User: What is the target, and where does the binder sit on it?

Model: The target is a MarR-type helix-turn-helix domain protein from Dehalococcoidia. The site spans two neighbouring stretches of helix and loop, which present hydrophobic side chains, polar groups and exposed backbone.

User: Here is the target sequence: MNKTELIQKAVSFQKEINRLIMGYRTEKWLALNITITQLKSLIYIYNKGKASFKDLAGALNVSPPVVTGIVDRLTSQDIIKRIGSTDDRRIQWLTITEKGKKLLNDIRQDSSEEMVKMLEVLSEEDIAALVQGFSALMKNAENSIKGGERLAIATNNRHS

And here is the starting minibinder, 64 residues long: SLLEKALKIQEKIFEAEDNVLFAYQKAEKNGSKYAEKLEKIYLKFLDLADELQKLIKEIAKEEQ

Predicted starting complex, target first:
Amino acid sequence: MNKTELIQKAVSFQKEINRLIMGYRTEKWLALNITITQLKSLIYIYNKGKASFKDLAGALNVSPPVVTGIVDRLTSQDIIKRIGSTDDRRIQWLTITEKGKKLLNDIRQDSSEEMVKMLEVLSEEDIAALVQGFSALMKNAENSIKGGERLAIATNNRHS
Amino acid sequence: SLLEKALKIQEKIFEAEDNVLFAYQKAEKNGSKYAEKLEKIYLKFLDLADELQKLIKEIAKEEQ
């Protein structure tokens, strides 16, 4: 197997592991009626601080009815809220709630716990090989970070 | 258990919901005549997921 094929396999495995971790249900996930795409919407609103319906529709490349449906689901669970504009009542802003911030923190923490469980069933030989590979990746990623955007790699693990 | 089966069903519905959304996005980008139908199907998945969530909460209370 050549280097290009190995890279393609590594990327494919990363994506599959992310799907398994995000698909694994915990009590926190059971209480929520939210998909991975809707989690992406929550993260977008959080990072922007305050987002309009137009902002979210553009970020997701979806129609107004679709964004309204997503917003209604997120709002009904108290993880985002709508803030009306006093200047123009037709303008509504979307912002994350304290419950929504806690949800994002809990998901990150649960994802780490699930990764630990997956690793615990591996042999020491396999864990050592994984650590060696990750160490090499981290060392080389730090060397290349001078040109850019490496810090987003960990957050992209939750992207479908 | 019934709860475990309902959770598996919910997982499958969530996967389908996102896949319909992806198909809608692709159809819209390509100017497909099916974009509007896919949009309507997606909105129905949102409603279905809401109904299943209510049932899952009821089942969870009974098994607690």
């Amino acid at each position: 197997m050549n280097k290009t094929e190995l890279i393609q396999k590594a990327v494919s495995f990363q994506k599959e592991i992310n799907r398994l971790i995000m698909g694994y249900r915990t009590e926190k996930w059971l209480a929520l009626n939210i998909t991975i795409t809707q989690l992406k919407s929550l993260i977008y609103i959080y990072n922007k601080g305050k987002a309009s319906f137009k902002d979210l529709a553009g970020a997701l490349n979806v129609s107004p009815p679709v964004v309204t449906g997503i917003v209604d689901r997120l709002t009904s669970q108290d993880i985002i809220k709508r803030i009306g504009s006093t200047d123009d009542r037709r303008i509504q802003w979307l912002t994350i709630t304290e419950k929504g911030k806690k949800l994002l923190n809990d998901i990150r923490q649960d994802s780490s716990e699930e990764m630990v469980k997956m690793l615990e069933v591996l042999s020491e030989e396999d864990i050592a090989a994984l650590v060696q590979g990750f160490s090499a990746l981290m060392k080389n990623a730090e060397n290349s970070i001078k040109g850019g955007e490496r810090l987003a790699i960990a957050t992209n693990n939750r992207h479908s | 258990s019934l709860l475990e089966k309902a959770l598996k069903i919910q997982e499958k519905i969530f996967e389908a919901e996102d896949n319909v959304l992806f198909a809608y996005q692709k159809a819209e980008k390509n100017g497909s005549k099916y974009a509007e139908k896919l949009e309507k199907i997606y909105l129905k998945f949102l409603d279905l997921a809401d109904e299943l969530q209510k049932l899952i909460k009821e089942i969870a209370k009974e098994e607690q």

How do they meet?

Model: All structures and binding outcomes here are computational predictions, and none has been measured. On the binder's first helix, F14 lies against target N33, I34 and T35, D18 hydrogen-bonds to target T35 through T37, and Y24 and Q25 reach the loop around target V62. The second helix runs past target P65, V66 and G69. Binder E17 and D50 form salt bridges with target R73. Each variant is compared with its parent, the best design so far.

User: What does E11L/Q25Y/L43F do?

Model: Computed binding goes down sharply. In the parent, Q25 hydrogen-bonds to the backbone of target L60, L43 rests on target P65, and E11 has no steady partner. The larger rings may fit poorly, but the variant has no reliable pose, and the edits cannot be judged separately.

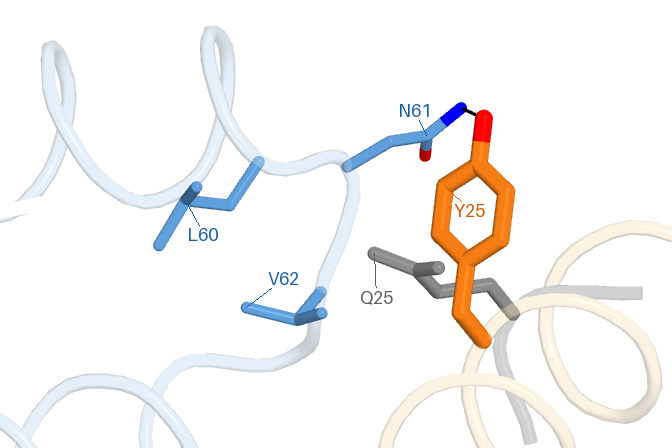
Q25Y near target L60, N61 and V62, with the old side chain gray, the new one orange and target residues blue. The close-ups each come from a single predicted structure, whose polar contacts are dashed; the text follows the consensus of the predictions, so the two can differ.

User: And L21H?

Model: It brings a large drop in computed binding. L21, on the first helix, leans on target T37. A polar ring may replace that contact poorly in these surroundings, though the histidine's placement is uncertain.

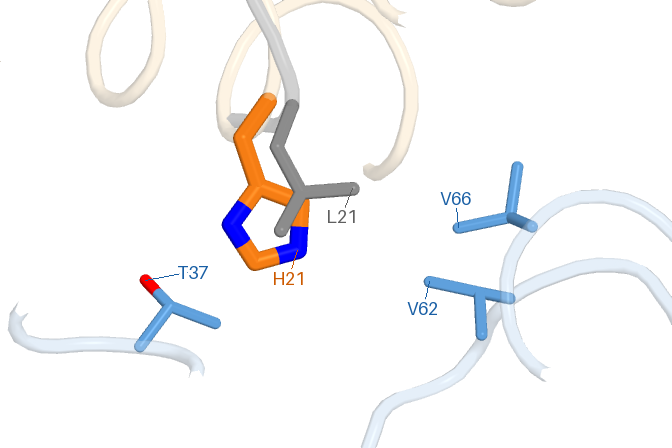
L21H laid onto the parent's pose, beside target T37, V62 and V66.

User: How about E11D/L46V?

Model: Computed binding goes down. L46, on the second helix, covers target G69, where the lack of a side chain lets the binder approach closely. Valine branches near the backbone and may sit awkwardly there, but the pose is unresolved and E11D may contribute.

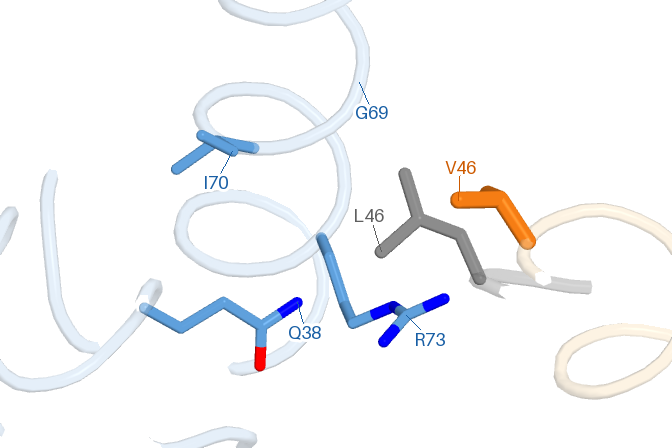
L46V with target Q38, G69, I70 and R73.

User: What happens with F45E?

Model: This edit lowers computed binding. F45, on the second helix, only grazes target R73, and the variant cannot be placed confidently, so the contacts do not explain the loss.

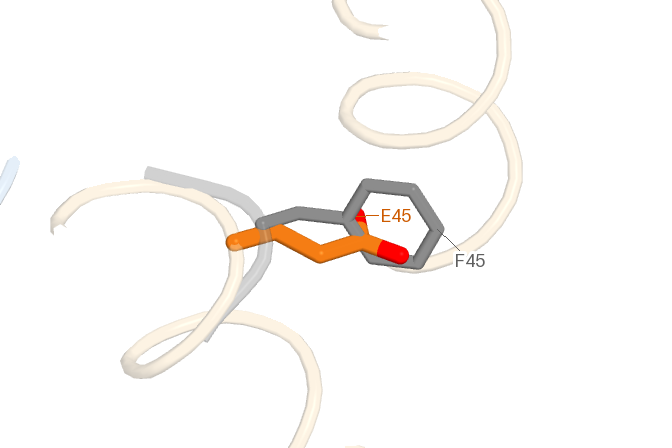
F45E, with no target residue close enough to draw.

User: And L7M/E17D/L46T?

Model: Computed binding falls steeply. The parent's L7 touches target L30, and L46 covers target G69. E17 lies on target T35, hydrogen-bonds to target Q38 and pairs with target R73. Aspartate keeps the charge but may lack the reach, a tentative reading given the other edits and an unreliable pose.

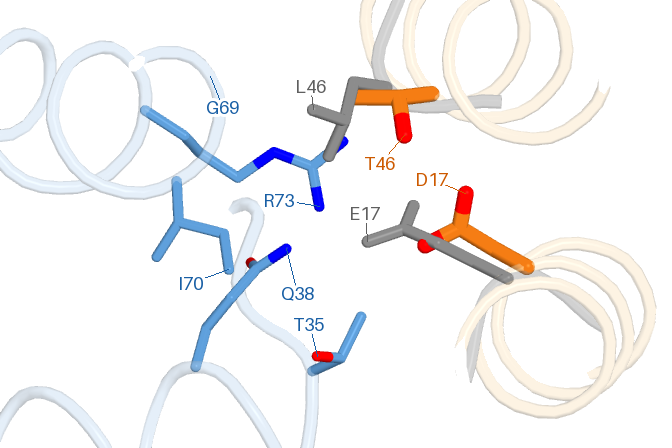
L46T and E17D laid onto the parent's pose, near target T35, Q38, G69 and R73.

User: What about D18Y/F22E/Y42L?

Model: Computed binding goes far down. D18 hydrogen-bonds to target T35 and T37 and to the backbone of target I36 and T37. They lie at the start of a helix, where exposed amides suit a small carboxylate. Y42 bonds to target Q38 and rests on target V66 and I70, while F22 only brushes target T37. Losing these hydrogen bonds is a plausible cause, but no dependable pose confirms it.

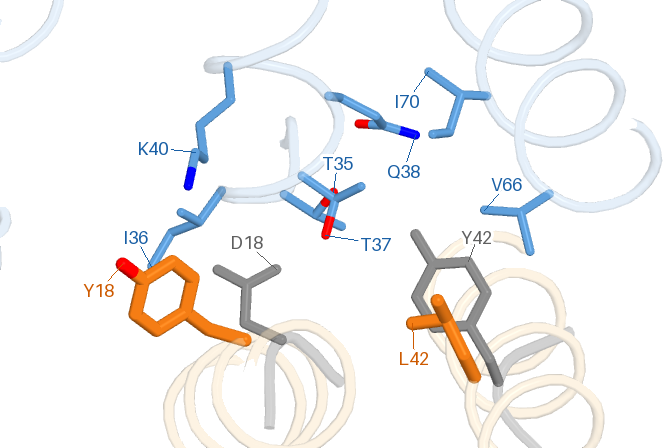
D18Y and Y42L among target T35, I36, T37, Q38, V66 and I70.

User: How does L7R/F14T fare?

Model: Computed binding declines. Both edits remove hydrophobic side chains from the first helix, L7 against target L30 and F14 across target N33 to T35. Threonine may be too small to cover that loop, although the new contacts are uncertain.

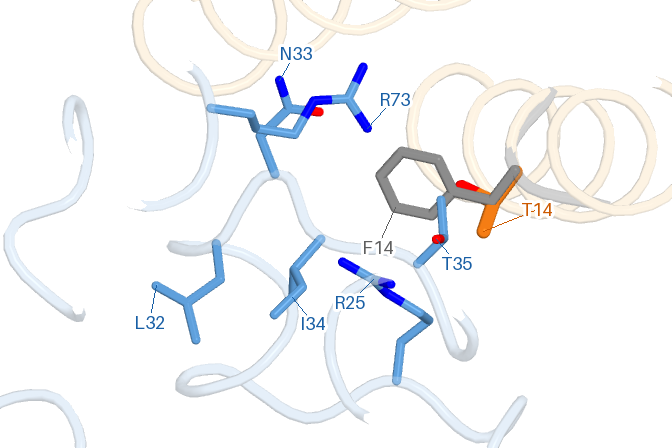
F14T laid onto the parent's pose, by target N33, I34 and T35.

User: And Y42F/L46T?

Model: There is a large fall in computed binding. Phenylalanine lacks the hydroxyl that Y42 offers target Q38, and threonine puts a beta-branched residue where leucine covers target G69. Either could be responsible, and the variant has no trustworthy pose to inspect.

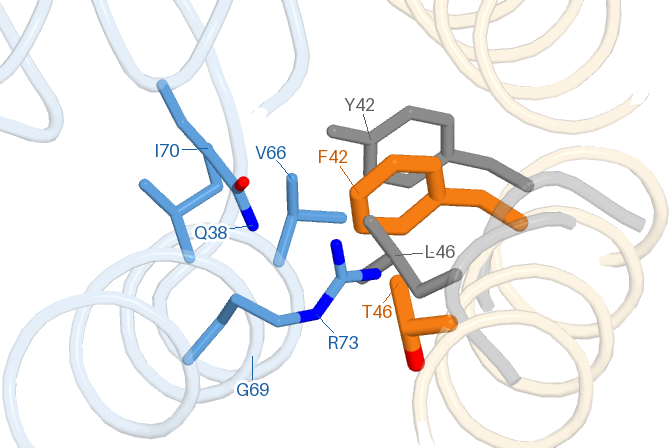
Y42F and L46T facing target Q38, V66, G69, I70 and R73.

User: What does L21Y do?

Model: Computed binding goes down. Tyrosine may be too bulky for the place leucine occupies against target T37, though the prediction leaves its position unsettled.

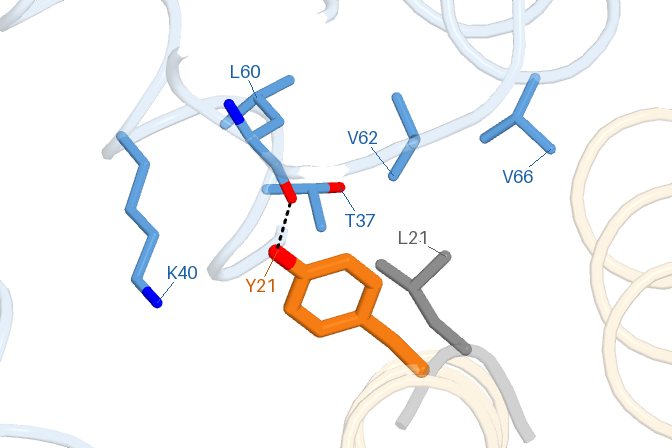
L21Y near target T37, K40, L60, V62 and V66.

User: What comes of F14H/L46N?

Model: Computed binding goes up, and this variant becomes the parent. H14 still covers target N33 to T35 and adds hydrogen bonds to target N33 and the backbone of target I34. N46 keeps the contact with target G69 and the bond from its own backbone to target R73. Elsewhere, binder E39 loses touch with target V66, and Y42 loses its bond to target Q38. A ring that can hydrogen-bond seems well matched to the polar loop, though neither edit is tested alone.

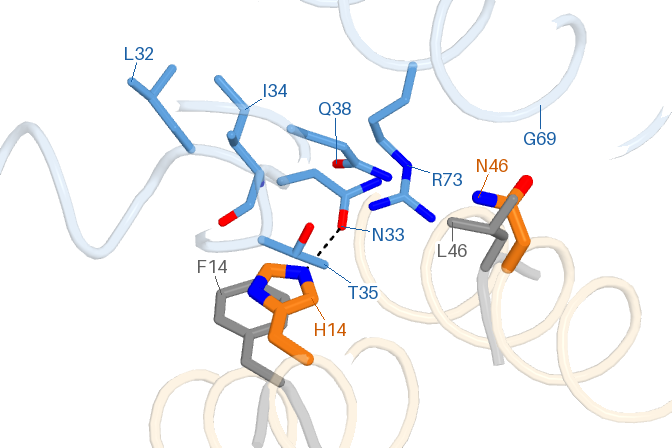
F14H and L46N with target N33, I34, T35, G69 and R73.

User: And D18G?

Model: Computed binding drops heavily. Glycine has no side chain to replace the aspartate's hydrogen bonds to target T35, I36 and T37, and it may also loosen the binder's helix. The pose is uncertain, but this single edit points to D18 as an anchor.

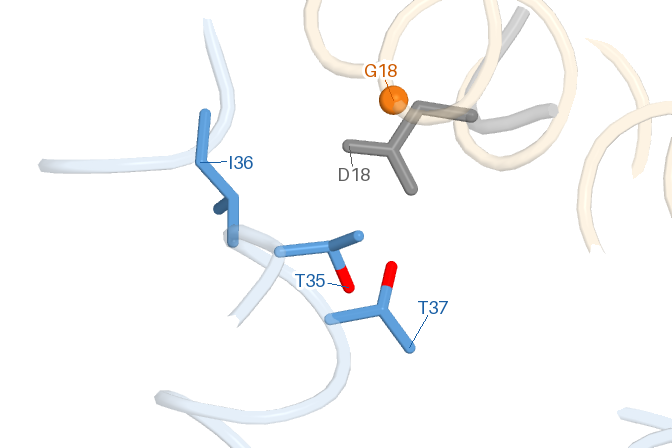
D18G beside target T35, I36 and T37.

User: How about Q10V/E39N/Q53S?

Model: Computed binding goes down a long way. In the parent, Q10 skims target L30 to N33, E39 hydrogen-bonds to target S63, and Q53 bonds to the backbone of target A31 while touching target N33. The shorter replacements may not reach these partners, but without a reliable pose the cause stays open.

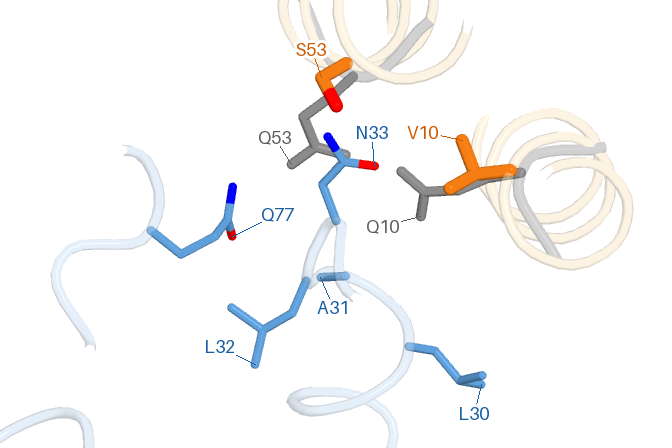
Q53S and Q10V laid onto the parent's pose, near target L30, A31, L32 and N33.

User: What happens with Q10R?

Model: Computed binding rises, and the edit is carried forward. Where glutamine only skims the surface from the first helix, arginine hydrogen-bonds to the backbone of target L30. Its length and donor groups probably suit an exposed carbonyl near the end of that target helix. The gain comes despite binder Q53 losing its bond to target A31.

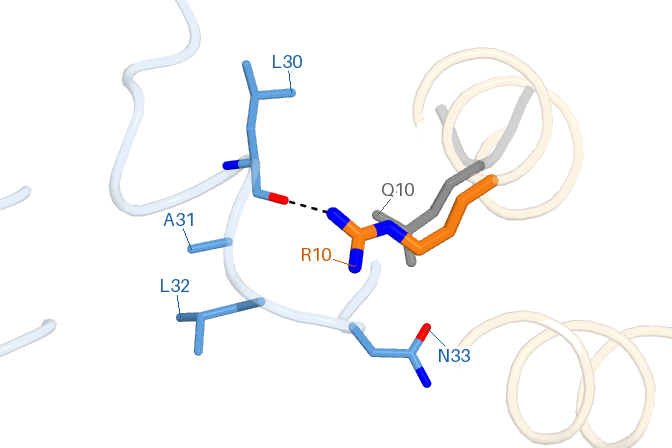
Q10R with target L30, A31, L32 and N33.

User: And L21H/Y24H/E28Y?

Model: Computed binding goes up, so all three edits join the parent. H24 keeps the tyrosine's contact with target V62 and its bond to the backbone of target S63, and adds a bond to that serine's side chain and contact with target V66. Y28 lies across target N61 to S63, where glutamate has no steady partner. H21 rests on target T37 as leucine does. Binder D18, F22 and Q25 also gain contacts with target I36, T37 and N61, respectively.

Fuller coverage of the loop may explain the rise. Since L21H alone is very costly in the starting design, its effect may depend on its neighbours or be outweighed by them.

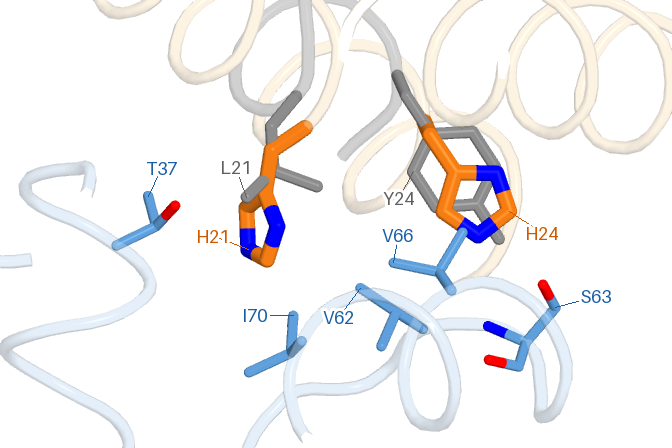
Y24H and L21H near target T37, V62, S63 and V66.

User: What does E11S do?

Model: Computed binding stays about level, and the parent is kept. E11, on the first helix, only grazes target R25, and serine has no steady contact, so little seems to be at stake.

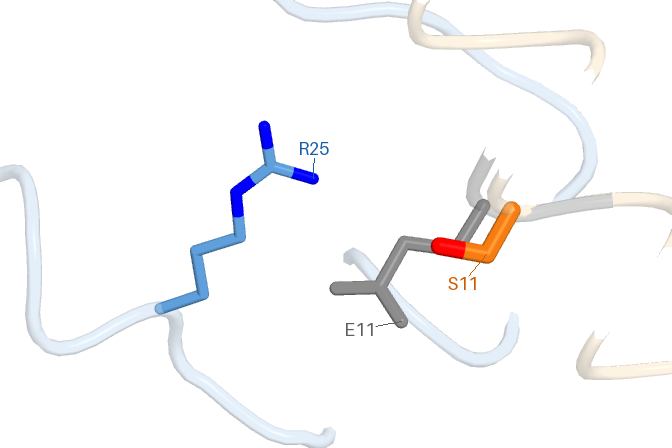
E11S near target R25.

User: How does D18T/Y28F/N46E fare?

Model: Computed binding goes down. T18 only brushes target T35 to T37, without the aspartate's hydrogen bonds. F28 keeps the tyrosine's contacts with target N61 to S63, while E46 retains the backbone bond to target R73 and settles against target G69 and R73. The lost bonds at 18 are the likeliest cause, in keeping with D18G, though this variant does not isolate them.

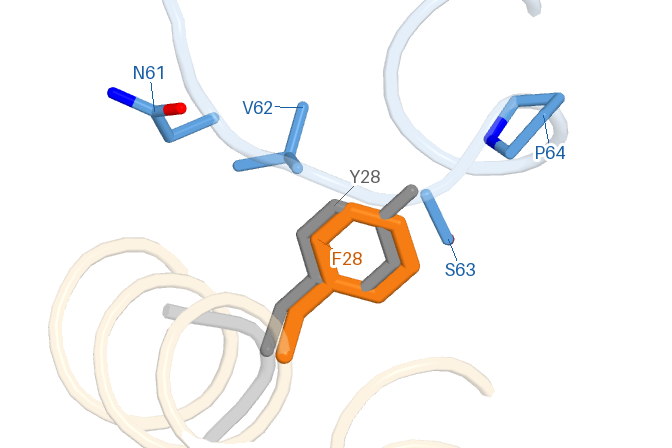
Y28F by target N61, V62, S63 and P64.

User: And D50N?

Model: There is little change in computed binding, and the edit is not kept. On the second helix, asparagine preserves the bond to target N33 and replaces the salt bridge to target R73 with a hydrogen bond. The charge here appears dispensable.

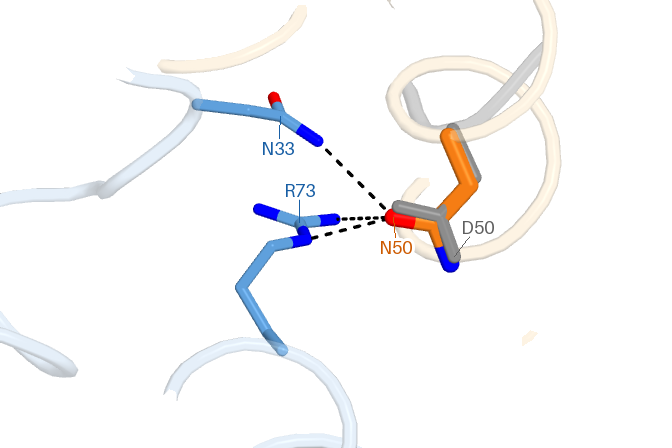
D50N with target N33 and R73.

User: What about E11S/K37R?

Model: Computed binding holds roughly steady, leaving the parent in place. Serine again gives up only a glancing contact with target R25, and at 37, on the second helix, neither lysine nor arginine engages the target consistently.

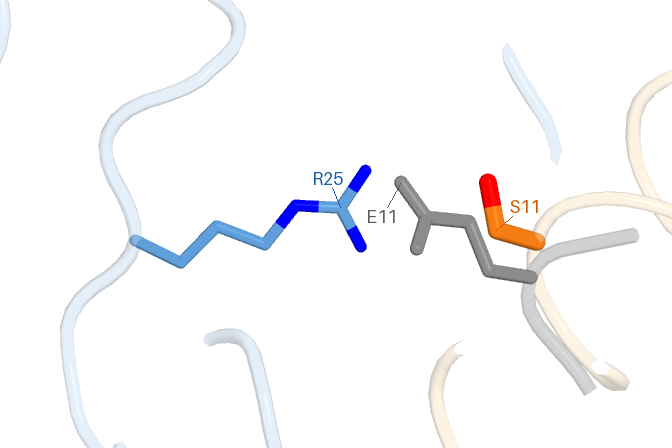
E11S beside target R25.

User: What happens with A49G?

Model: Computed binding is essentially unchanged, and the parent stays. Alanine and glycine at this second-helix position both just skim target N33 and R73, suggesting that the methyl group adds little.

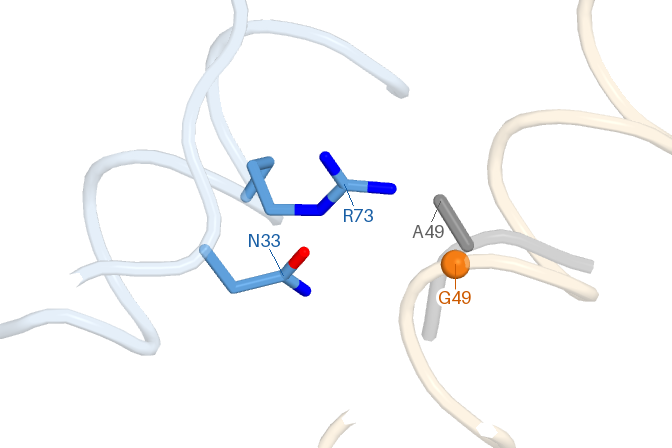
A49G near target N33 and R73.

User: Which design is best overall?

Model: It is the one carrying Q10R/F14H/L21H/Y24H/E28Y/L46N. Its computed binding is far above the start's, and its interface is predicted with confidence.

Its sequence is: SLLEKALKIREKIHEAEDNVHFAHQKAYKNGSKYAEKLEKIYLKFNDLADELQKLIKEIAKEEQ

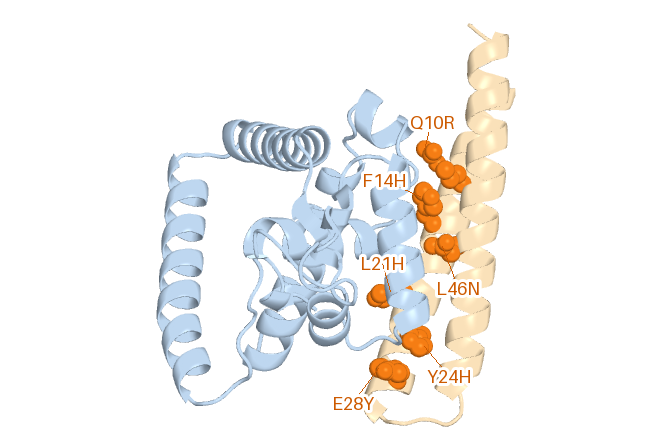
The whole final complex, with the target pale blue, the binder pale orange and side chains that differ from the start as orange spheres.

User: What does this target want from a binder?

Model: The predictions favor a first helix that hydrogen-bonds to the target's exposed backbone and polar side chains. The clearest cases are aspartate at 18, against target T35 to T37, and arginine at 10, reaching target L30. With support only from combined edits, they also favor histidine at 14 by target N33, histidine at 24 by target S63, and an aromatic ring at 28 over target N61 to S63.

The best design keeps E17 and Y42 bonded to target Q38, and surrounds target R73 with E17, the backbone of N46 and D50, where asparagine serves about equally well. Binder positions 11, 37 and 49 tolerate serine, arginine and glycine, respectively.

The predictions disfavor replacing D18, putting glutamate at 45, or placing histidine or tyrosine at 21 as a lone edit to the start. Variants with valine or threonine at 46, or without tyrosine at 42, also lose computed binding, though always alongside other edits.